# Shaping a nanobody against a methyltransferase DNA-binding domain

The target is the methylated-DNA-[protein]-cysteine S-methyltransferase DNA binding domain-containing protein from Hyphomicrobiales.

Target sequence: MKSWTDRLNTPGVNGIRATPRTMGDVVEGQPMLVPTPRQVDDFIRTIPTGQSLSVRELRSGLARRHGADVTCPVTIGYHLRTVAEAANEDIERGMAIADVTPFWRVLDGKTPTTGRLSFGAAFVREQREREGLEP

Starting nanobody, numbered sequentially rather than by an antibody scheme: EVQLVESGGGLVQPGGSLRLSCVGSGRLDYYNSYGWYRQAPGQEPEFLARIIGFRKTEYADSVKGRFTISRDLAKSTVYLQMDYLKPEDTAVYYCNARLTRTGEEAWGQGTQVTVSS

In silico complex, binder last:
């Protein structure tokens, strides 16, 4: 079975393509980024302590960084989970909490992905409180 | 460098409970493992419990089911809930923070727990 760290480093289907149909905040035909998990992880690492991005703001930042108009709203949630689970694996391998990808600066108590984390949601609230963010 | 200070020790009757606290100053999140050890006079130090990362816990067989480790990073605090205490639990209890990649550790000064009638 592939670890979450292995999944983080496996690009899968990715790149910029025309949005296949209008849904939510994406419009058919817009250049849409389908990000890799690594691209999501790298972007989250740029968020400083005490600051946060909503998932919508993260998607906007990713699209801008990679030359697209929008970011796929479906794959972003899957990749957010991959990033968070891989961070947990990094810590279990010996990395300091302060040095892992700070996924709690995007995930909060209301984000659906938070409810899927294998290590539970309570620590996300705890980390956000520590940094002065809304839980 | 983090400074750790334990509290909550004391005298308790067999079957009783105590909750130990370990408050850290500085960068407690600069570690990945937080734990408790104890040492009785004339004995080698004994591992009791640890948290690694976000949720993974490990317990020594001697305390499994009776002791519960927890942590609140927002308060820079590690806890040990001790239930069903026995005279053989009498010892000085130490908290520890460890970065397992390098072996770097911080230790508290210890808190005495005495279980006696």
């Amino acid at each position: 079975m592939k670890s979450w760290t292995d999944r983080l480093n496996t690009p899968g289907v990715n790149g910029i393509r025309a949005t296949p149909r209008t849904m939510g905040d994406v419009v058919e035909g817009q250049p849409m980024l389908v990000p890799t998990p690594r691209q999501v992880d790298d972007f989250i690492r740029t968020i400083p302590t005490g600051q946060s991005l909503s998932v919508r703001e993260l998607r906007s930042g990713l699209a801008r960084r990679h030359g697209a108009d929008v970011t796929c709203p479906v794959t972003i949630g899957y990749h957010l989970r991959t990033v968070a689970e891989a961070a947990n694996e990094d810590i279990e391998r010996g990395m300091a909490i302060a040095d892992v990808t700070p996924f709690w600066r995007v995930l909060d108590g209301k984000t659906p992905t938070t409810g899927r984390l294998s290590f539970g949601a309570a620590f996300v609230r705890e980390q956000r409180e520590r940094e002065g963010l809304e839980p | 460098e983090v400074q750790l200070v334990e509290s909550g020790g004391g005298l308790v009757q067999p079957g009783g409970s105590l909750r130990l606290s370990c408050v850290g100053s500085g960068r407690l999140d600069y570690y990945n493992s937080y734990g408790w050890y104890r040492q009785a006079p004339g004995q080698e130090p004994e591992f009791l419990a640890r948290i690694i990362g976000f949720r993974k816990t490990e317990y020594a067989d001697s305390v499994k089911g009776r002791f519960t480790i927890s942590r609140d990073l927002a308060k820079s605090t590690v806890y040990l809930q001790m239930d069903y205490l026995k005279p053989e639990d009498t010892a000085v209890y130490y908290c520890n923070a460890r970065l397992t990649r390098t072996g770097e550790e911080a230790w508290g000064q210890g808190t005495q727990v005495t279980v006696s009638s």

Every structure and binding outcome here is a computational prediction, and none comes from an assay.

## 1. What do Y31H and R55Y do together?

With Y31H in CDR1 and R55Y in CDR2, the modelled interface deteriorates sharply from the start. Originally, Tyr31 forms a backbone hydrogen bond with the target's Ile97, while Arg55 rests against target Phe119 and hydrogen-bonds to the backbone of Ser118. The variant cannot be placed reliably, and neither substitution can be singled out.

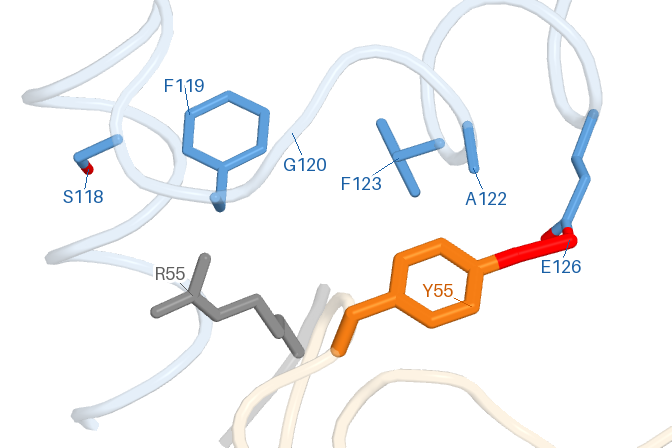
R55Y near target Ser118, Phe119 and Phe123, with the old side chain gray, the new one orange and target residues blue. Throughout, dashed lines are the polar contacts of just the one model drawn; the text follows the consensus of the predictions, so the two can differ.

## 2. How does tryptophan fare at position 29?

D29W is expected to be a much weaker binder. In CDR1, Asp29 nestles against target Ile97 and Ala98, hydrogen-bonds to both through its backbone and forms a salt bridge with Arg130. Tryptophan yields no dependable pose, perhaps because its bulk keeps the backbones apart.

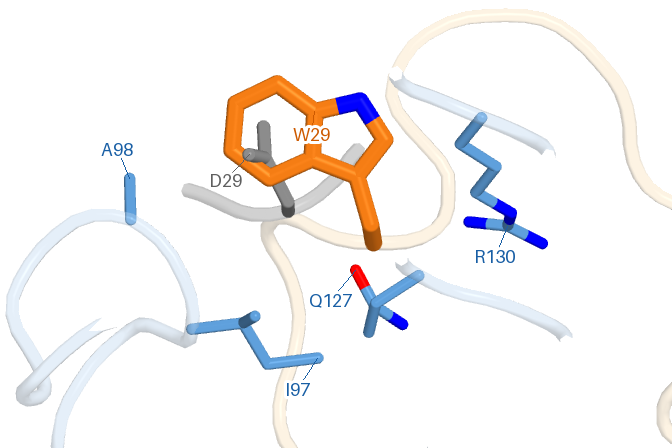
D29W beside target Ile97, Ala98, Gln127 and Arg130.

## 3. What happens with F54I and R55K in CDR2?

F54I with R55K makes the modelled interaction stronger, and this becomes the running best. Phe54 touches the target's Asn88, Ile91, Phe103, Phe119 and Phe123, and isoleucine keeps all but Phe103. Lys55 stays against Phe119 without the bond to Ser118. Binder Asn32 also gains contact with target Ile91, and binder Lys56 with Glu92. A compact hydrocarbon may seat better in this largely greasy patch, though the credit belongs to the pair.

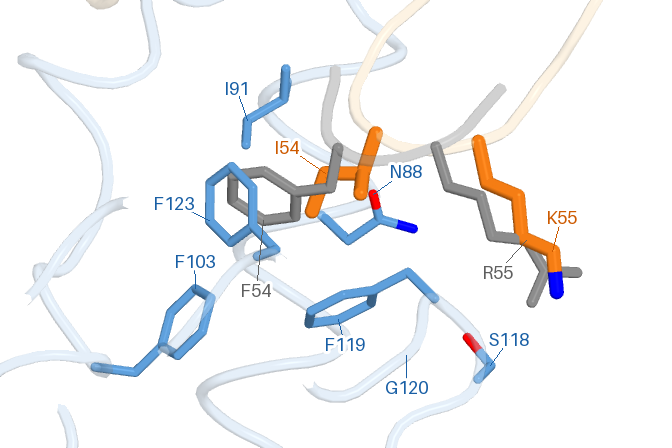
F54I and R55K with target Asn88, Ile91, Phe103, Phe119 and Phe123.

## 4. What comes of aromatic rings at 32 and 99?

N32Y and L99F greatly weaken the modelled interaction. Asn32 in CDR1 hydrogen-bonds to the backbone of target Ile91 and touches Gly94, while Leu99 in CDR3 leans on target Ala96. Neither ring holds a lasting contact, and the nanobody shifts. Its Tyr30 reaches target Ile97 and Phe123, but its Asp29 loses both backbone bonds. The rings may be too large for the original arrangement.

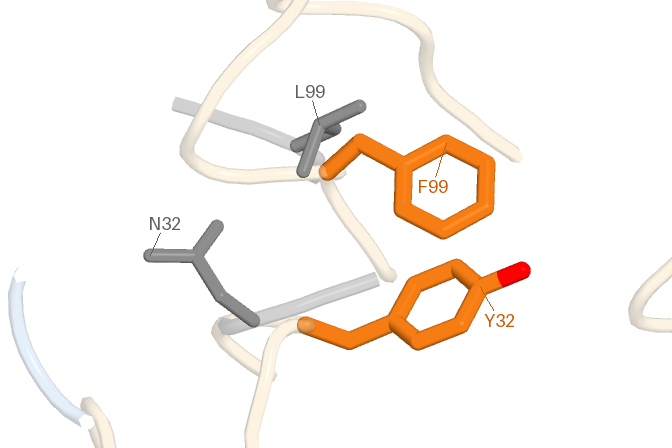
N32Y and L99F, with the old binder laid onto the new pose and no target residue near enough to draw.

## 5. How do I54Y and T100S compare with the running best?

The modelled interface deteriorates markedly under I54Y and T100S. Tyr54 keeps the target's Phe119 and Phe123 but loses Asn88 and Ile91. In CDR3, Thr100 only grazes target Arg93 and Gly94, and serine just brushes Gly94. Since phenylalanine fits at 54, tyrosine's hydroxyl is a plausible culprit, but this design does not isolate it.

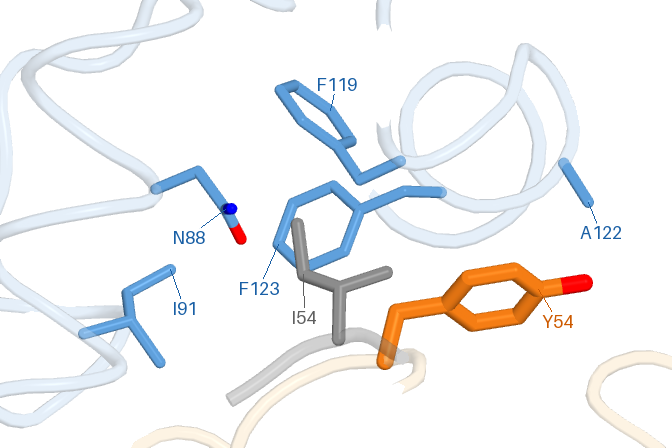
I54Y among target Asn88, Ile91, Phe119 and Phe123.

## 6. What does glutamate do in place of Gly53?

G53E gives a far weaker predicted binder. This CDR2 glycine lies just within reach of target Ile91 and Glu92, and the variant finds no reliable pose. Glutamate probably crowds the spot and brings negative charge toward an already acidic stretch.

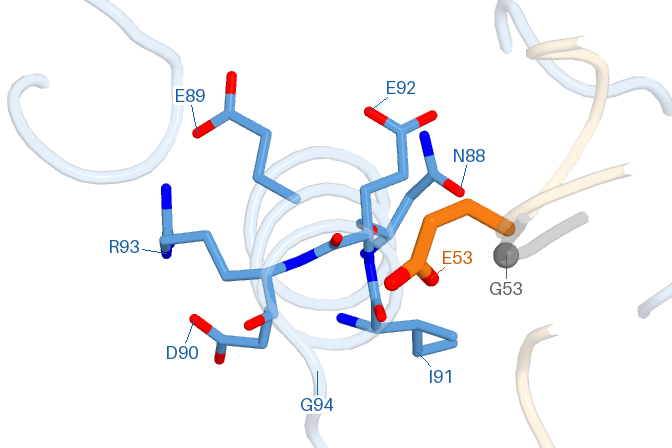
G53E laid onto the earlier pose, beside target Asn88 through Gly94.

## 7. What if I54Y is paired with T100R?

Combining I54Y with T100R makes the modelled interaction much weaker. No trustworthy pose remains to replace Ile54's hydrophobic contacts and Thr100's light touch. Tyrosine is common to this design and design 5, which adds suspicion, although arginine near target Arg93 could also be unfavorable.

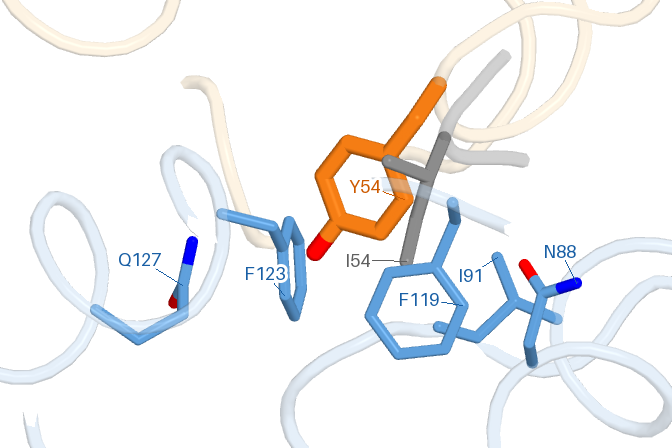
I54Y laid onto the earlier pose, near target Asn88, Ile91, Phe119 and Phe123.

## 8. How does asparagine behave at position 99?

L99N causes a steep deterioration of the modelled interface. Leucine's contact with target Ala96 gives way to a faint brush with Gly94, and binder Asp29 loses its backbone bond to Ala98. Leucine may be a hydrophobic brace that helps hold CDR1 against the same target loop.

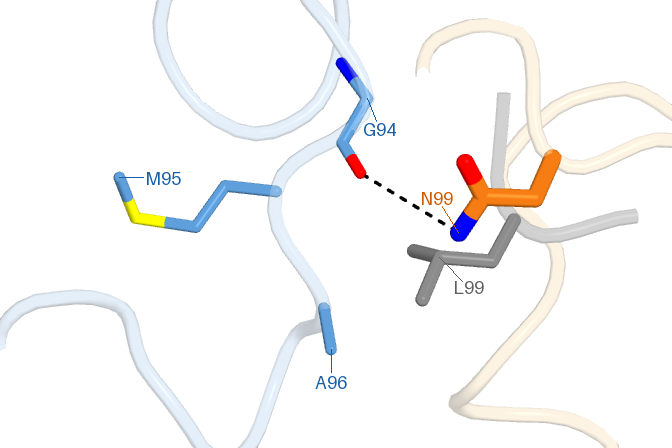
L99N next to target Gly94, Met95 and Ala96.

## 9. What follows from shortening Leu28?

L28A is expected to bind far more weakly. This CDR1 leucine lies against target Arg130, which alanine scarcely reaches. Arginine's long carbon chain makes a useful packing surface, and leucine may also support the shape of its own loop.

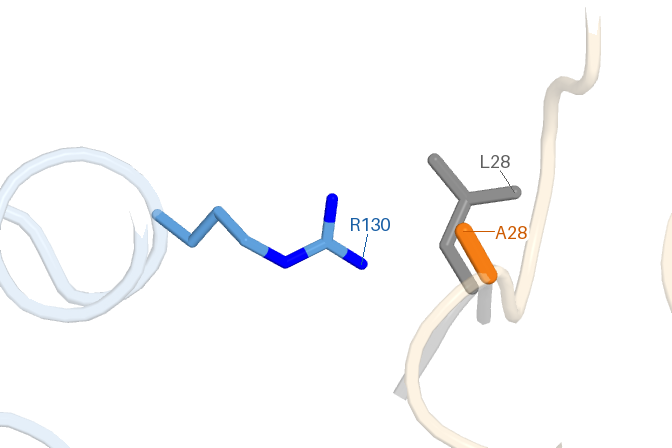
L28A beside target Arg130.

## 10. What does isoleucine do at position 31?

With Y31I, the modelled interaction gets much weaker. In the running best, Tyr31 only skims target Ala96 and Ile97, yet its replacement leaves no dependable pose. Such light contacts do not explain the loss; the ring may help organize CDR1.

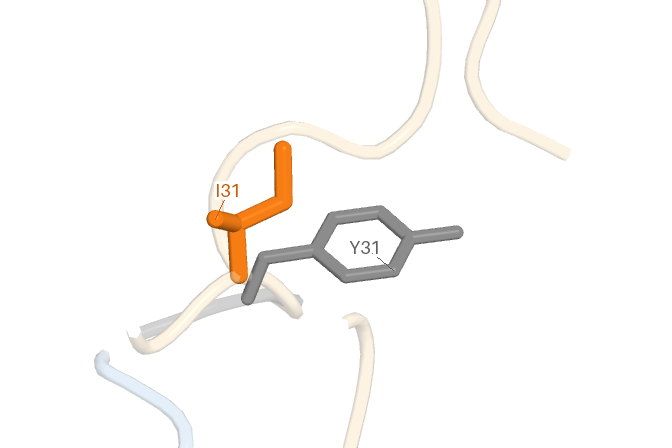
L-shaped or not, no target residue lies near enough to be drawn in this close-up of Y31I.

## 11. How does a negative charge fare at position 99?

L99D makes the modelled interface deteriorate severely. Leucine sits against target Ala96, whereas the aspartate variant cannot be positioned with confidence. A charged group is costly to strip of water, and alanine's methyl offers it no partner.

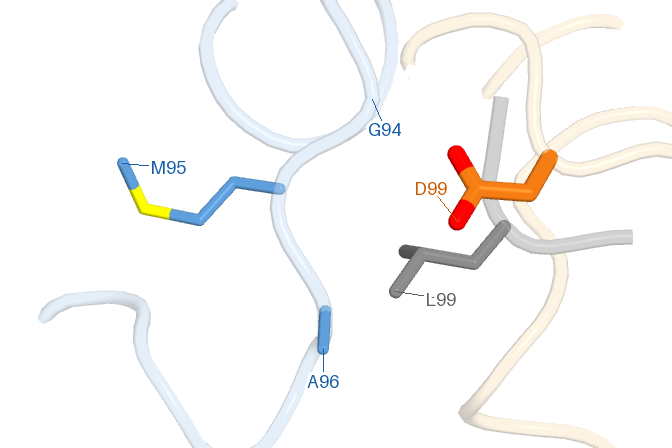
L99D by target Gly94, Met95 and Ala96.

## 12. What do T100Q and R101I change in CDR3?

Together, T100Q and R101I are expected to give a much weaker binder. Gln100 grazes target Glu92 and Gly94 instead of Arg93 and Gly94, and Ile101 keeps arginine's contact with Gly94. These small differences do not account for the outcome, though losing a positive charge near acidic target residues might contribute.

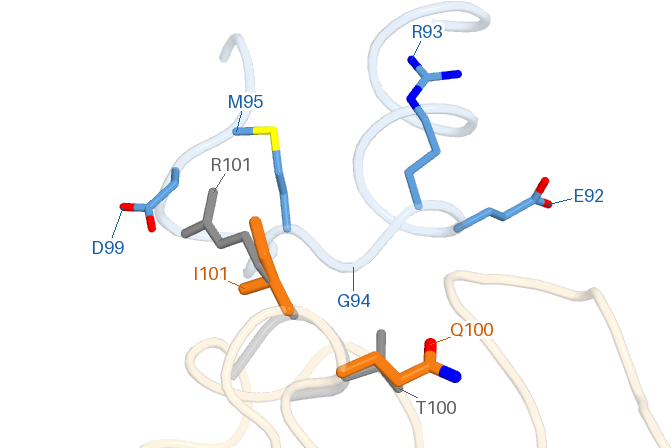
T100Q and R101I near target Glu92, Arg93, Gly94 and Asp99.

## 13. What is the effect of tyrosine at position 98?

R98Y improves the modelled interface and joins F54I and R55K in the running best. Neither side chain at this CDR3 position steadily touches the target, so the effect is probably indirect, through loop shape. Binder Tyr30 now meets target Ala98, and Tyr31 regains its backbone bond with Ile97. The gain comes despite binder Arg27 approaching the like-charged Arg130, and despite Lys56 and framework Leu73 losing target contacts.

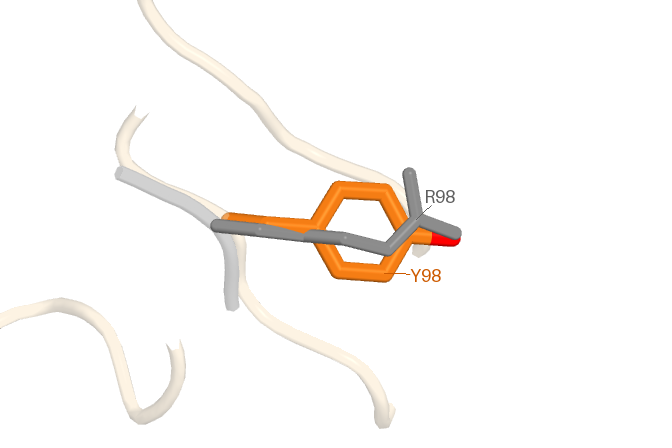
R98Y, with no target residue close enough to be drawn.

## 14. What happens when Asp29 becomes glutamine?

D29Q leaves the modelled interaction about unchanged and is not carried forward. Glutamine keeps both backbone bonds to target Ile97 and Ala98 and lies against Arg130 without a salt bridge. Binder Arg27 is no longer close to Arg130, which may offset that loss. Alongside D29W, this suggests that backbone pairing matters more than charge here.

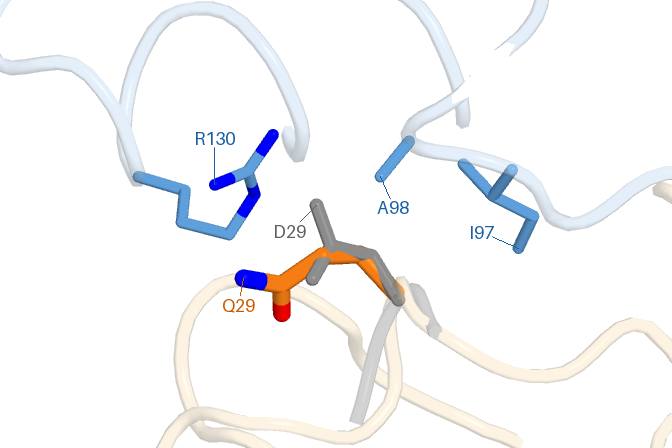
D29Q with target Ile97, Ala98 and Arg130.

## 15. How does histidine fare at position 32?

The modelled interface deteriorates heavily with N32H. Asparagine fits against target Ile91 and Gly94 and bonds to the Ile91 backbone, while histidine produces no credible pose. It can also donate a hydrogen bond, so size or geometry is the likelier problem, consistent with tyrosine in design 4.

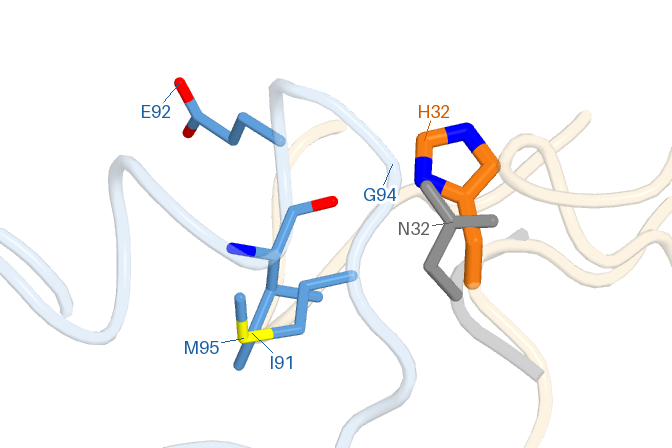
N32H laid onto the earlier pose, near target Ile91, Glu92, Gly94 and Met95.

## 16. What do L99R and T100I do together?

L99R plus T100I yields a far weaker predicted binder. Leu99's contact with target Ala96 and Thr100's brush with Gly94 give way to an uncertain pose. The effects cannot be separated, but the result fits a preference for a medium-sized nonpolar residue at 99.

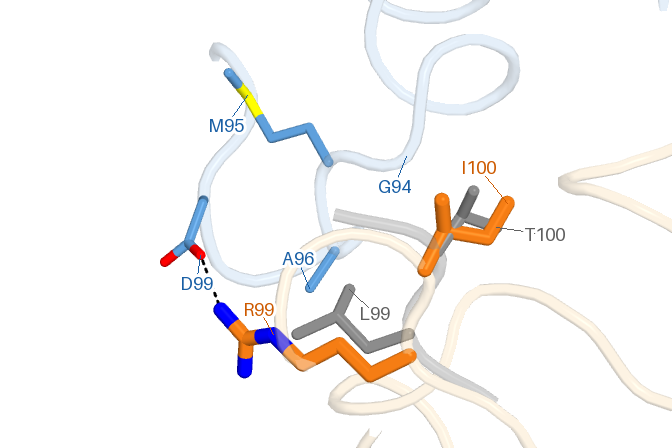
L99R and T100I beside target Gly94, Met95, Ala96 and Asp99.

## 17. What comes of Y30H with I52Y?

With Y30H and I52Y, predicted binding holds roughly steady, and the running best stays. His30 in CDR1 trades contact with target Ala98 for a light touch on Ala96. In CDR2, Tyr52 only skims target Glu92, which isoleucine rests against, and binder Arg101 loses Gly94. These contacts may be peripheral, since loosening them costs little.

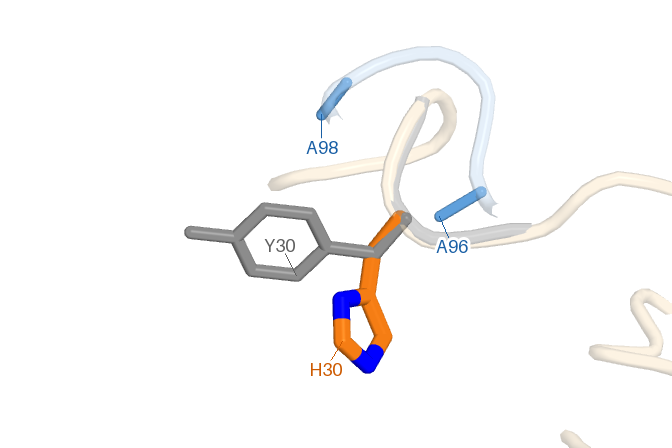
Y30H near target Ala96 and Ala98.

## 18. What does alanine do at position 55?

K55A is expected to be a stronger binder and becomes the running best. Alanine touches target Phe119 just as lysine does. The contact probably needs only the base of the side chain, making a flexible, charged tail an unnecessary cost.

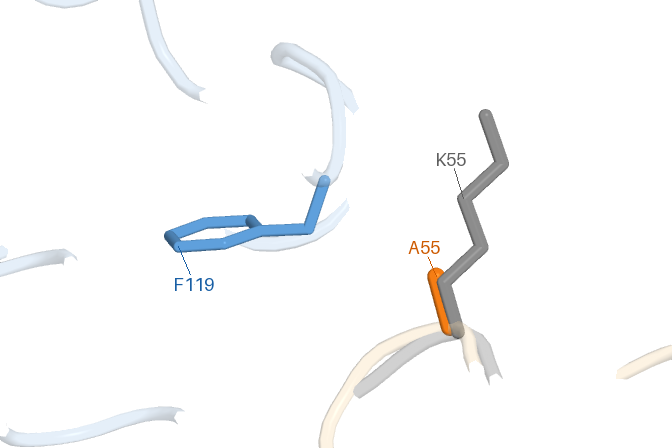
K55A against target Phe119.

## What does this target want from a binder?

Design 18 is the overall best. It carries F54I, R55A and R98Y relative to the start and is expected to be a much stronger binder, with a confidently modelled interface.

Final sequence: EVQLVESGGGLVQPGGSLRLSCVGSGRLDYYNSYGWYRQAPGQEPEFLARIIGIAKTEYADSVKGRFTISRDLAKSTVYLQMDYLKPEDTAVYYCNAYLTRTGEEAWGQGTQVTVSS

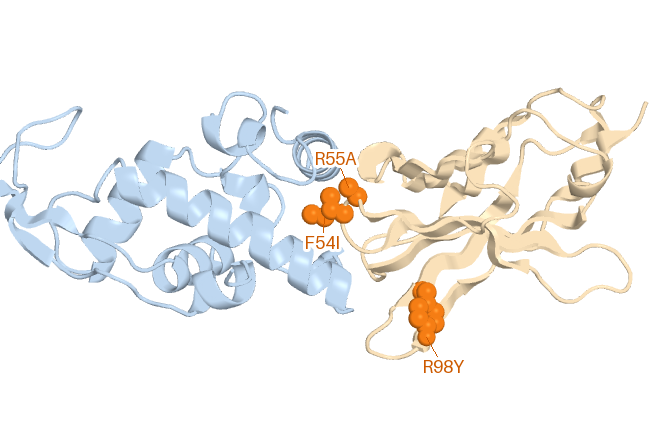
The final complex, with the target pale blue, the binder pale orange and side chains that differ from the start as orange spheres.

The predictions favor a CDR1 whose backbone pairs with target Ile97 and Ala98. Aspartate or glutamine serves at binder position 29, with Leu28 and Tyr31 retained and Asn32 bonding to the target's Ile91 backbone.

In CDR2, they favor glycine at 53, isoleucine at 54 against target Ile91, Phe119 and Phe123, and a small alanine at 55. In CDR3, they favor leucine at 99 against target Ala96 and tyrosine at 98, apparently as indirect support. Positions 30 and 52 look more tolerant.

They disfavor tryptophan at 29, rings at 32, glutamate at 53 and polar or charged residues at 99. Tyrosine at 54 and replacements at 100 and 101 also warrant caution, though these appear only in paired substitutions.